# Fitting a helical minibinder to RimI

The site on the ribosomal protein S18 acetylase RimI, here from the FCB group of bacteria, poses a problem of mixed chemistry. Aromatic rings and small hydrophobic side chains lie among charged and polar groups, so a binder has to cover the greasy surface without stranding its polar neighbours away from water. The binder here is a helical miniprotein of 92 residues. All structures and binding effects described below are predicted, not measured.

The RimI sequence: MEFRIATAADIPGMSRVRFAVQENQLSDPSLVTPENYREMIGEKGAGWVCAVAGEVVGFSIVDLTEANVWALFVDPTYAGRGIGRKLHDEMLAWSLAQGQQHLWLSTDSGTRAEAFYRKAGWQQTGTAPNGEVRFELSLPAWSSRFQAAE

The starting binder: QNDDDDDDDDDMQLIVAAARLLAAINSKEDEESIKEYKKQFQRYLKRVRKSGGSLSLALSMLESFKRRSKDNPDVYNQFISLIKALEELLDQ

Predicted complex (target, then binder):
Amino acid sequence: MEFRIATAADIPGMSRVRFAVQENQLSDPSLVTPENYREMIGEKGAGWVCAVAGEVVGFSIVDLTEANVWALFVDPTYAGRGIGRKLHDEMLAWSLAQGQQHLWLSTDSGTRAEAFYRKAGWQQTGTAPNGEVRFELSLPAWSSRFQAAE
Amino acid sequence: QNDDDDDDDDDMQLIVAAARLLAAINSKEDEESIKEYKKQFQRYLKRVRKSGGSLSLALSMLESFKRRSKDNPDVYNQFISLIKALEELLDQ
């Protein structure tokens, strides 16, 4: 497995992984375009990929302009291998180094994603009328978890 | 090897230590706090050196930090110093 910073060449692979994770077609056709990815991994933020045999199997993207986890997706066939946690932690460390103090995200309730964020220490700060849960995280507080056992 | 499940943590501990140091410099925390974060970074750097761990992700992240800090000389110079320390470890 190879973990690295995302580049524009990764956009087709990231898009494929997002589609594979969106197992239910409950939403309108995706409005996420290649240009949206370029903006996020360029001027607005940064992204990270996990590749296996040259194929993207997971990715994360942060939008620093909105302090938002824009994406965190892992191919379902690669679930349970710690890929999501590593992509998450790389994104958070990078954001902290940029001076960011907090990040937020929204995700569907009752899902594996919700359980992932609660286990990672995110705090619920609200719910939307559509049933999504809003989470927030303090980056300094999160980073102190790496200093405890020593 | 139960402790080997924490080898990814060594890489992340180094990256997070660098991130905490740079965040402290960027927010102009006091000199004692910055000195302590430098000690933490150096401790984890030595641990990675002893374990023979890969530093390629950490270097690429630090280069990204450096590129985004060019208009803040204090932060930029810290990134240069951290990158140099990592590169010296890779040359060994």
């Amino acid at each position: 497995m190879e973990f690295r910073i995302a580049t524009a060449a990764d956009i087709p692979g990231m898009s494929r992984v997002r589609f594979a994770v969106q197992e239910n077609q409950l939403s309108d056709p995706s409005l996420v375009t290649p240009e949206n990815y370029r903006e996020m991994i360029g001027e607005k933020g940064a992204g990270w990929v996990c590749a296996v045999a040259g194929e993207v199997v997971g990715f994360s993207i942060v939008d620093l302009t909105e302090a938002n986890v824009w994406a965190l997706f892992v191919d379902p066939t690669y679930a349970g291998r710690g890929i999501g946690r590593k992509l998450h932690d790389e994104m958070l460390a990078w954001s902290l180094a940029q001076g960011q103090q907090h990040l937020w995200l929204s995700t569907d309730s009752g899902t594996r994603a919700e359980a992932f964020y609660r286990k990672a220490g995110w705090q619920q700060t609200g719910t939307a009328p559509n049933g999504e849960v809003r989470f927030e995280l303090s980056l300094p507080a999160w980073s102190s978890r790496f200093q405890a056992a020593e | 090897q139960n402790d080997d499940d924490d080898d990814d943590d060594d890489d992340m501990q180094l990256i997070v230590a660098a991130a905490r140091l740079l965040a402290a410099i960027n927010s102009k925390e006091d000199e004692e706090s910055i000195k302590e974060y430098k000690k933490q970074f150096q401790r984890y750097l030595k641990r990675v050196r002893k374990s023979g761990g890969s530093l390629s992700l950490a270097l690429s992240m630090l280069e990204s930090f450096k590129r985004r800090s060019k208009d803040n000389p204090d932060v930029y110079n810290q990134f240069i110093s951290l990158i140099k320390a990592l590169e010296e470890l890779l040359d060994q």

Each mutant is made from the current lead, initially the starting binder, and compared with it. Replacements are always in the binder.

## The central patch under helices 1 and 3

What happens with V16R+S64L+F65L? The mutant is a far poorer predicted binder, with no reliable placement on RimI. In the lead, V16 on helix 1 rests against the target's W142, S143 and F146. On helix 3, S64 hydrogen-bonds to RimI's W94, while F65 covers that ring and A97. Putting a charge in an aromatic patch and removing a hydrogen-bonding hydroxyl could both be costly.

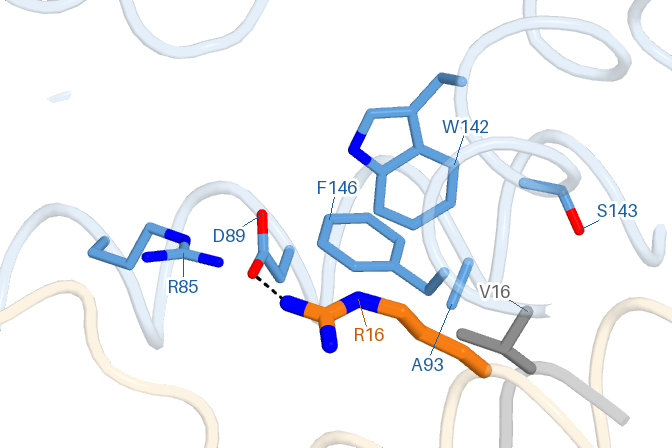
V16R beside RimI's W142, S143 and F146, with the old side chain gray, the new one orange and target residues blue. In every panel, a dashed line is a polar contact in that particular model; the discussion ignores those that don't recur across predictions.

How does D9A+A19E fare? It scores far below the lead, and its docking is uncertain. The binder's loop residue D9 only grazes RimI's R85, but A19 on helix 1 nestles against the target's A93, L96 and A97. A glutamate would probably be cramped there and short of polar partners.

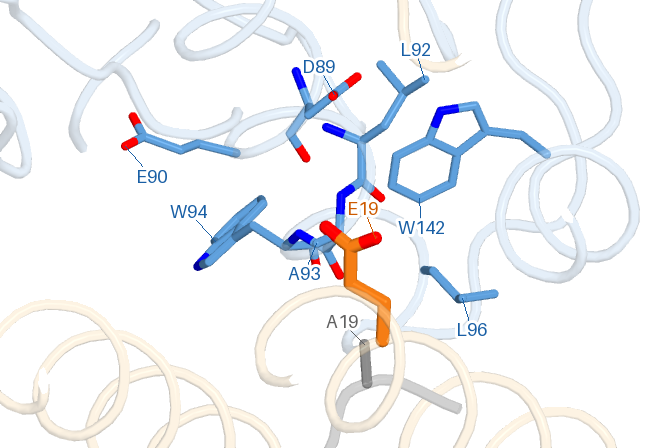
A19E, laid onto the earlier pose, near RimI's A93, W94 and L96.

What about adding hydrophobic bulk with V16F+A19V? Predicted binding is far poorer, and no convincing complex emerges. The lead's V16 already reaches RimI's W142 and F146, and its A19 lies against the target helix carrying A93 and A97. Larger side chains may prop the two proteins apart.

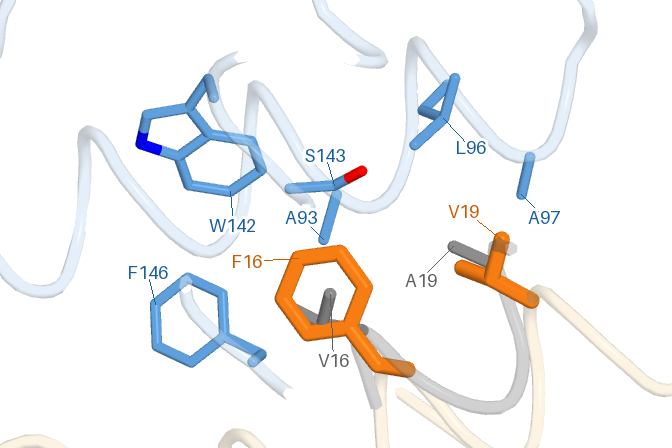
V16F+A19V with RimI's A93, L96, A97, W142 and F146.

Where does V16I+R20L+Q40K land? Below the current lead. I16 picks up the target's A93 and leaves S143, while L20 trades S143 for L96. On helix 2, K40 skims RimI's Q147 as the glutamine did. Meanwhile the binder's A19 loses A93 and its A23 loses L96, suggesting that the new contacts come at the expense of close packing nearby.

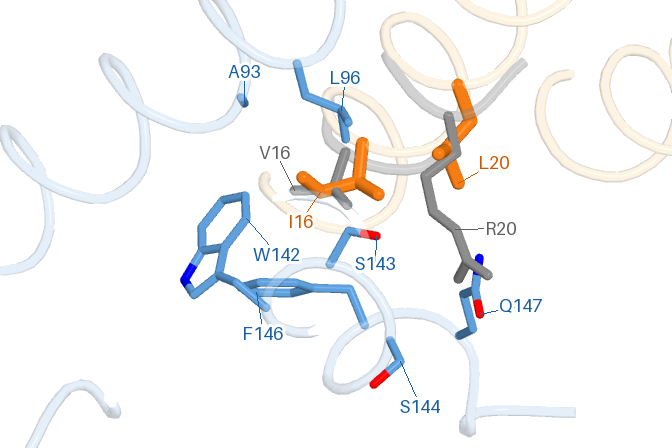
V16I+R20L facing RimI's A93, L96, F146 and Q147.

What comes of A19M+R68H? This is a far poorer predicted binder, without a dependable bound structure. Methionine may not fit where the binder's A19 meets RimI's A93, L96 and A97. On helix 3, the shorter histidine may struggle to replace R68, which lies on the target's W94 and hydrogen-bonds to Q98.

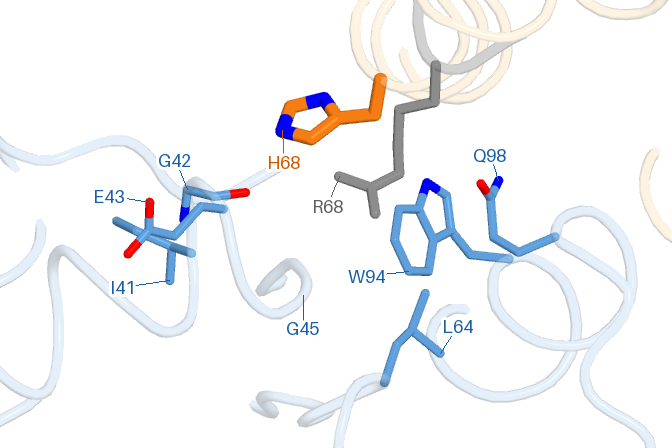
R68H, superimposed on the earlier pose, near RimI's E43, W94 and Q98.

How does helix 1 respond to V16P+A23G? The mutant scores far below the lead and cannot be placed with confidence. Proline lacks the backbone NH that a helix relies on, and glycine both loosens the chain and removes the methyl that touches RimI's L96. Together they may unsettle the helix that faces the target's W142 and F146.

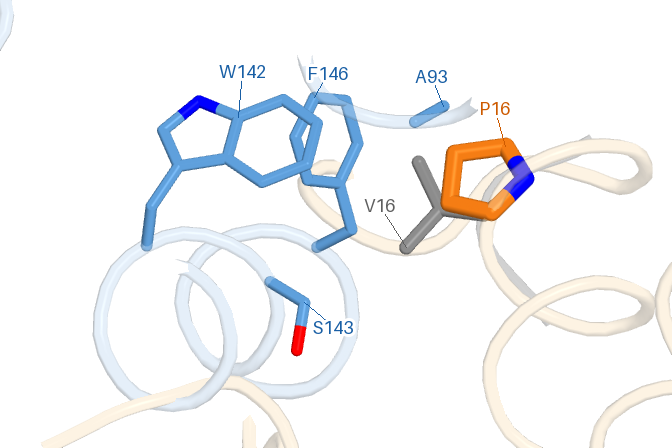
V16P, laid onto the earlier pose, beside RimI's A93, W142 and F146.

## The rim and its links to the centre

What does R20L+A23V+L57M do? It gives a poorer predicted binder. On helix 3, M57 keeps leucine's contacts with RimI's F3 and E90 and adds R4 and W48. On helix 1, however, L20 moves onto the target's L96, V23 scarcely reaches it, and the binder's A19 loses A93. Both mutants carrying R20L lose that last contact, which makes this replacement a suspect.

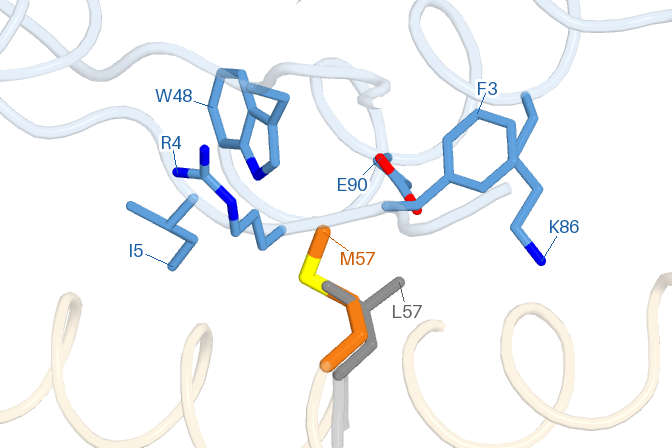
L57M among RimI's F3, R4, W48 and E90.

And M12K+V16I+F65E? It scores far below the lead, with no trustworthy pose. The original M12 on helix 1 lies across RimI's D89, E90 and F146. Lysine might seem suited to the two acids, but it offers less nonpolar surface. Glutamate at binder position 65 would also bring charge against the target's W94 and A97, a likely penalty.

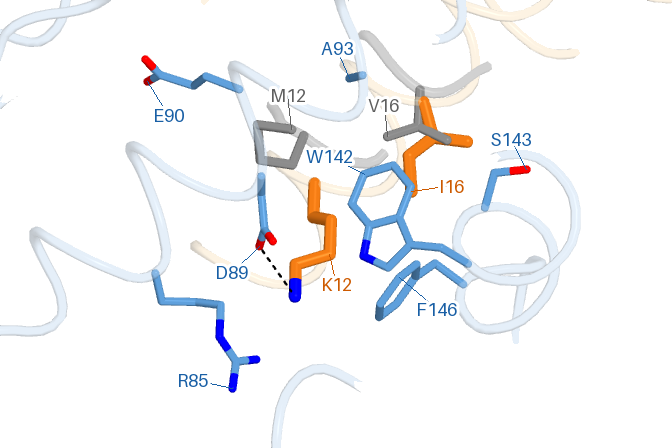
M12K+V16I near RimI's D89, E90, W142 and F146.

What is the effect of A19F+R20E? The result is a far poorer predicted binder whose position on RimI is unresolved. A ring at binder position 19 probably crowds the target's A93, L96 and A97. Next door, glutamate shortens the side chain that reaches RimI's S143 and Q147 and reverses its charge.

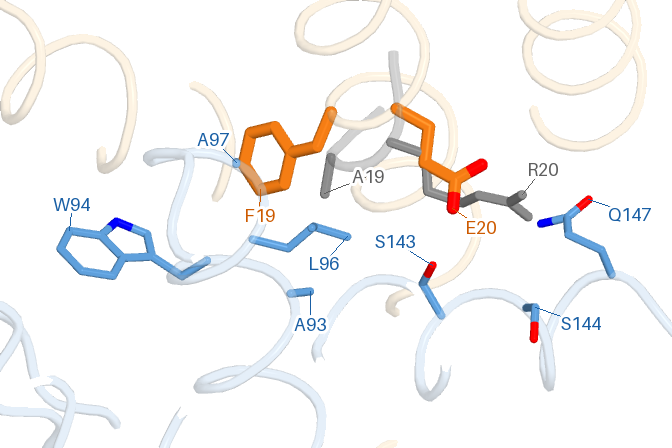
A19F+R20E, overlaid on the earlier pose, with RimI's A93, L96, S143 and Q147.

How does D8E+Y44F+F65E compare? It scores far below the lead, again without a clear docking. The binder's D8, in a loop, only brushes RimI's K86, and Y44 on helix 2 leans on the target's Q147. Both replacements there are conservative, so suspicion falls on F65E, which again swaps a ring for a charge beside RimI's W94.

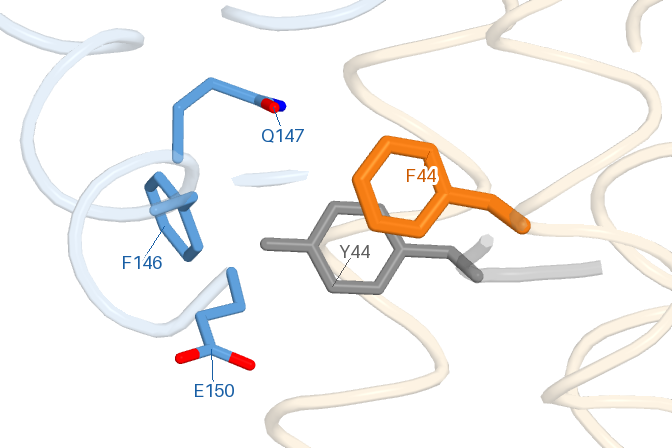
Y44F beside RimI's F146, Q147 and E150.

What follows from Q40A+S60F? Predicted binding is far poorer, and the bound arrangement is uncertain. In the lead, Q40 on helix 2 and S60 on helix 3 make only glancing contact with RimI's Q147 and I5, respectively. These contacts do not explain so large a drop.

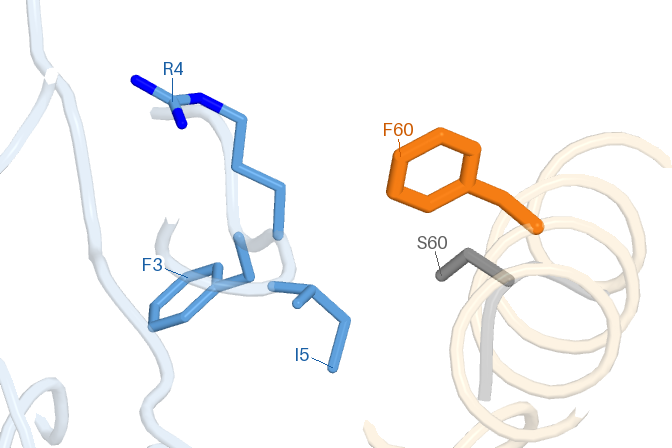
S60F near RimI's F3, R4 and I5.

Where does N26K+L57M stand? It scores above the starting binder and becomes the current lead. On helix 1, K26 settles against RimI's Q98, which asparagine hardly reaches. M57 gives up the target's F3 for R4 and W48 while keeping E90, and the binder's R20 gains a hydrogen bond to Q147. Longer, flexible side chains seem to suit these edges, though neither replacement can take sole credit.

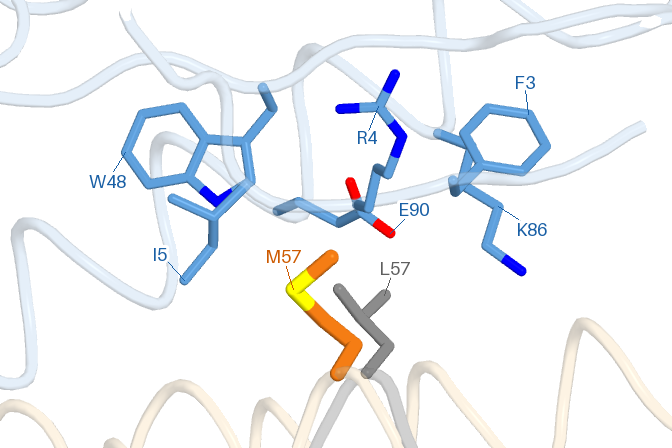
L57M with RimI's F3, R4, W48 and E90.

## Around the target's F146 and W94

What does Q13F+V16I+R47N bring? A far poorer predicted binder. F13 on helix 1 keeps glutamine's contact with RimI's F146, I16 adds the target's A93 and W142, and position 47 on helix 2 has no lasting contact either way. The binder's R20 shifts its hydrogen bond from RimI's Q147 to the S143 backbone, and its A23 loses L96. Helix 1 may sit differently, although that hardly accounts for the size of the loss.

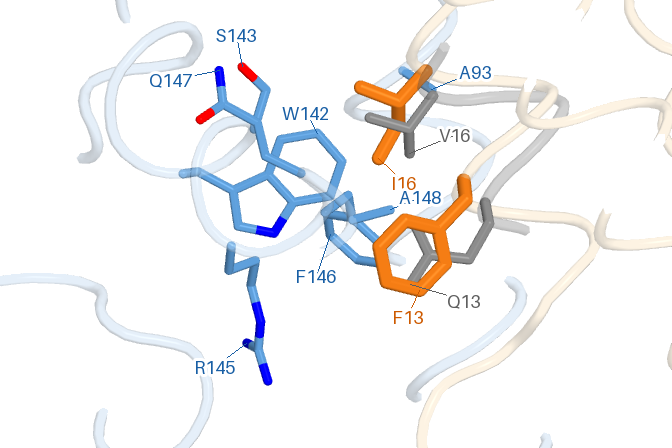
Q13F+V16I against RimI's A93, W142, S143 and F146.

How about F65A+R67Y+F79I? This mutant scores far above the current lead and takes its place. A65 gives up the ring's packing on RimI's W94, A97 and Q98, while the binder's M61 gains A97 and its S64 closes onto W94. Removing bulk may let helix 3 settle, outweighing the lost hydrogen bonds from the binder's R20 and Y44. Neither Y67 on helix 3 nor I79 on helix 4 steadily touches RimI, but they could contribute through the fold.

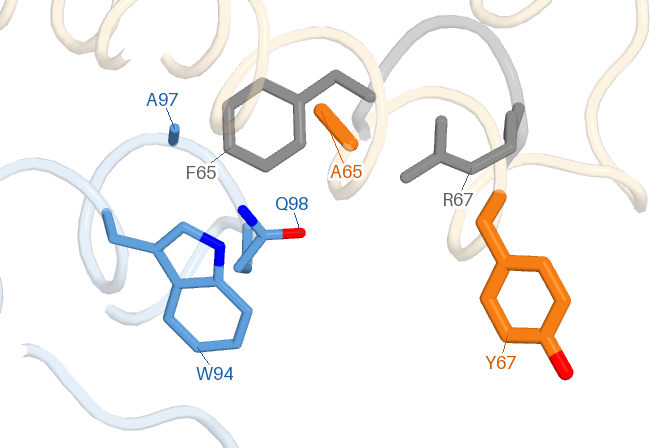
F65A+R67Y with RimI's W94, A97 and Q98.

What happens when M57N+R68S shortens two side chains on helix 3? The mutant is a poorer predicted binder. N57 hydrogen-bonds to RimI's E90 and the F3 backbone, but forfeits methionine's packing on R4, I5 and W48. S68 hydrogen-bonds to the target's Q98 but leaves W94, and the binder's K26 loses Q98. The new polar bonds apparently fail to repay the lost packing.

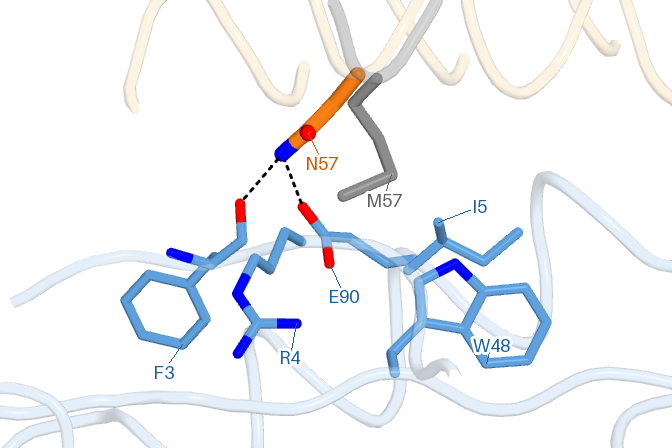
M57N among RimI's F3, R4, I5, W48 and E90.

How does I15Y+V16P+M61L turn out? It scores far below the lead, and no reliable complex is modelled. Tyrosine adds bulk where I15 on helix 1 just meets RimI's A93, and proline again threatens the helix opposite F146. Branched leucine may also fit less well than the binder's M61 across the target's A93, W94 and A97.

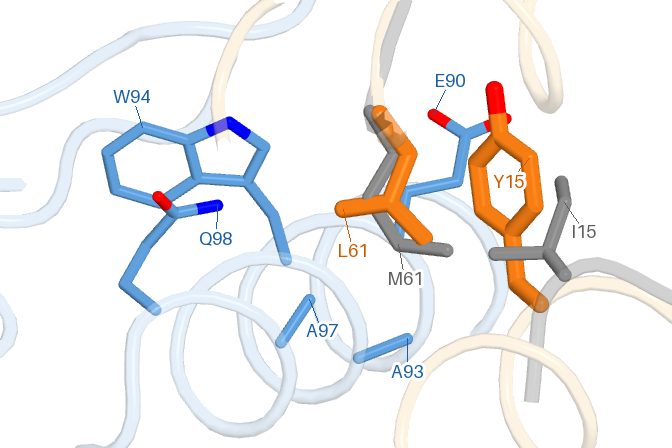
I15Y+M61L, laid onto the earlier pose, near RimI's E90, A93, W94 and A97.

## The target's loops and first strand

What does K26R+S60F change? It makes a better predicted binder, and both replacements carry forward. R26 hydrogen-bonds to the backbone of RimI's A97 instead of Q98 and lies against G99. F60 extends serine's contact with the target's I5 to A46 and W94. The binder's I15 also gains RimI's E90 and A93, though its V16 loses S143. Since S60F appeared earlier in a far poorer mutant, its effect may depend on the surrounding sequence, perhaps including F65A.

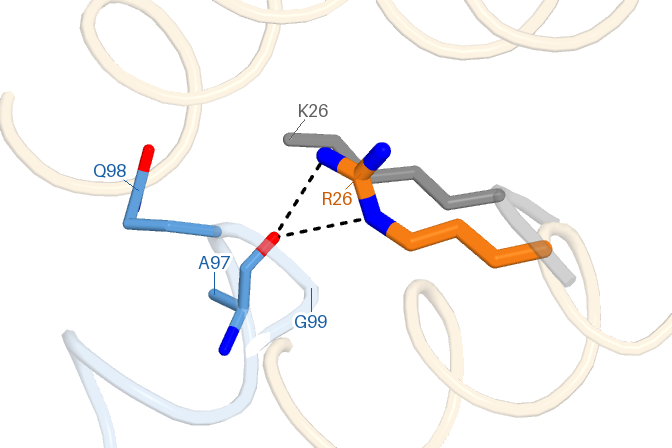
K26R beside RimI's A97, Q98 and G99.

What difference does G53E+L82I make? It scores about level with the current lead, which stays. Unlike glycine, E53 reaches from its loop to RimI's E2 and F3, hydrogen-bonding to the F3 backbone. Position 82 on helix 4 remains without a steady target contact. The binder's M12 and I15 both lose the target's E90, and I15 also loses A93, so gains and losses may cancel.

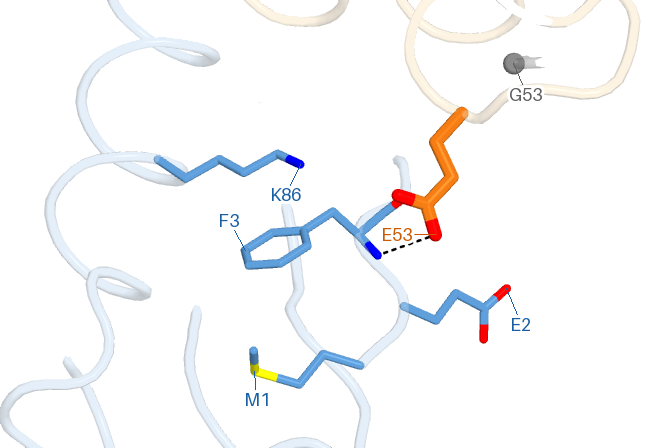
G53E near RimI's M1, E2 and F3, with the old binder laid onto the new pose.

## The whole interface

The best design carries N26R+L57M+S60F+F65A+R67Y+F79I. It is a far better predicted binder than the start, and its interface is modelled with confidence.

Its sequence: QNDDDDDDDDDMQLIVAAARLLAAIRSKEDEESIKEYKKQFQRYLKRVRKSGGSLSMALFMLESAKYRSKDNPDVYNQIISLIKALEELLDQ

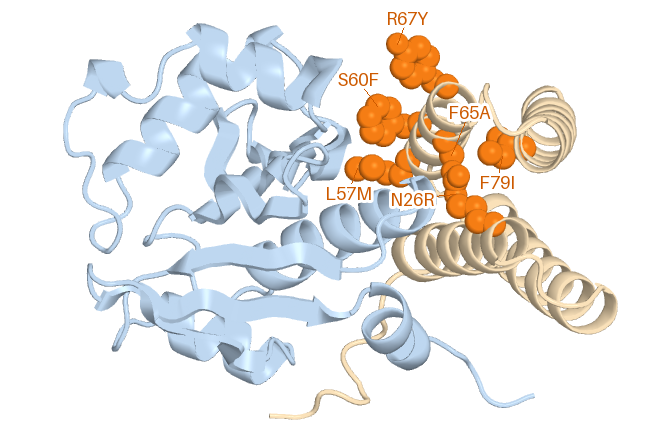
The final complex, with RimI pale blue, the binder pale orange and side chains that differ from the start as orange spheres.

The predictions favor two binder helices fitted closely around RimI's A93, W94, L96 and A97. On helix 1, that means methionine at 12 and valine at 16 against the target's F146, alanines at 19 and 23, and arginine retained at 20. A long, basic side chain at binder position 26 reaches the end of the target helix.

On helix 3, they favor methionine at 57 against RimI's W48, with the binder's F60, M61, S64 and R68 surrounding the target's W94 and a small alanine at 65. Because the replacements come in groups, these are preferences for a combination of residues.

The predictions argue against extra bulk or charge at binder positions 16 and 19, helix breakers in helix 1, glutamate at 65, and short polar side chains at 57 and 68. They favor new contacts at the rim when the close fit at the centre is preserved.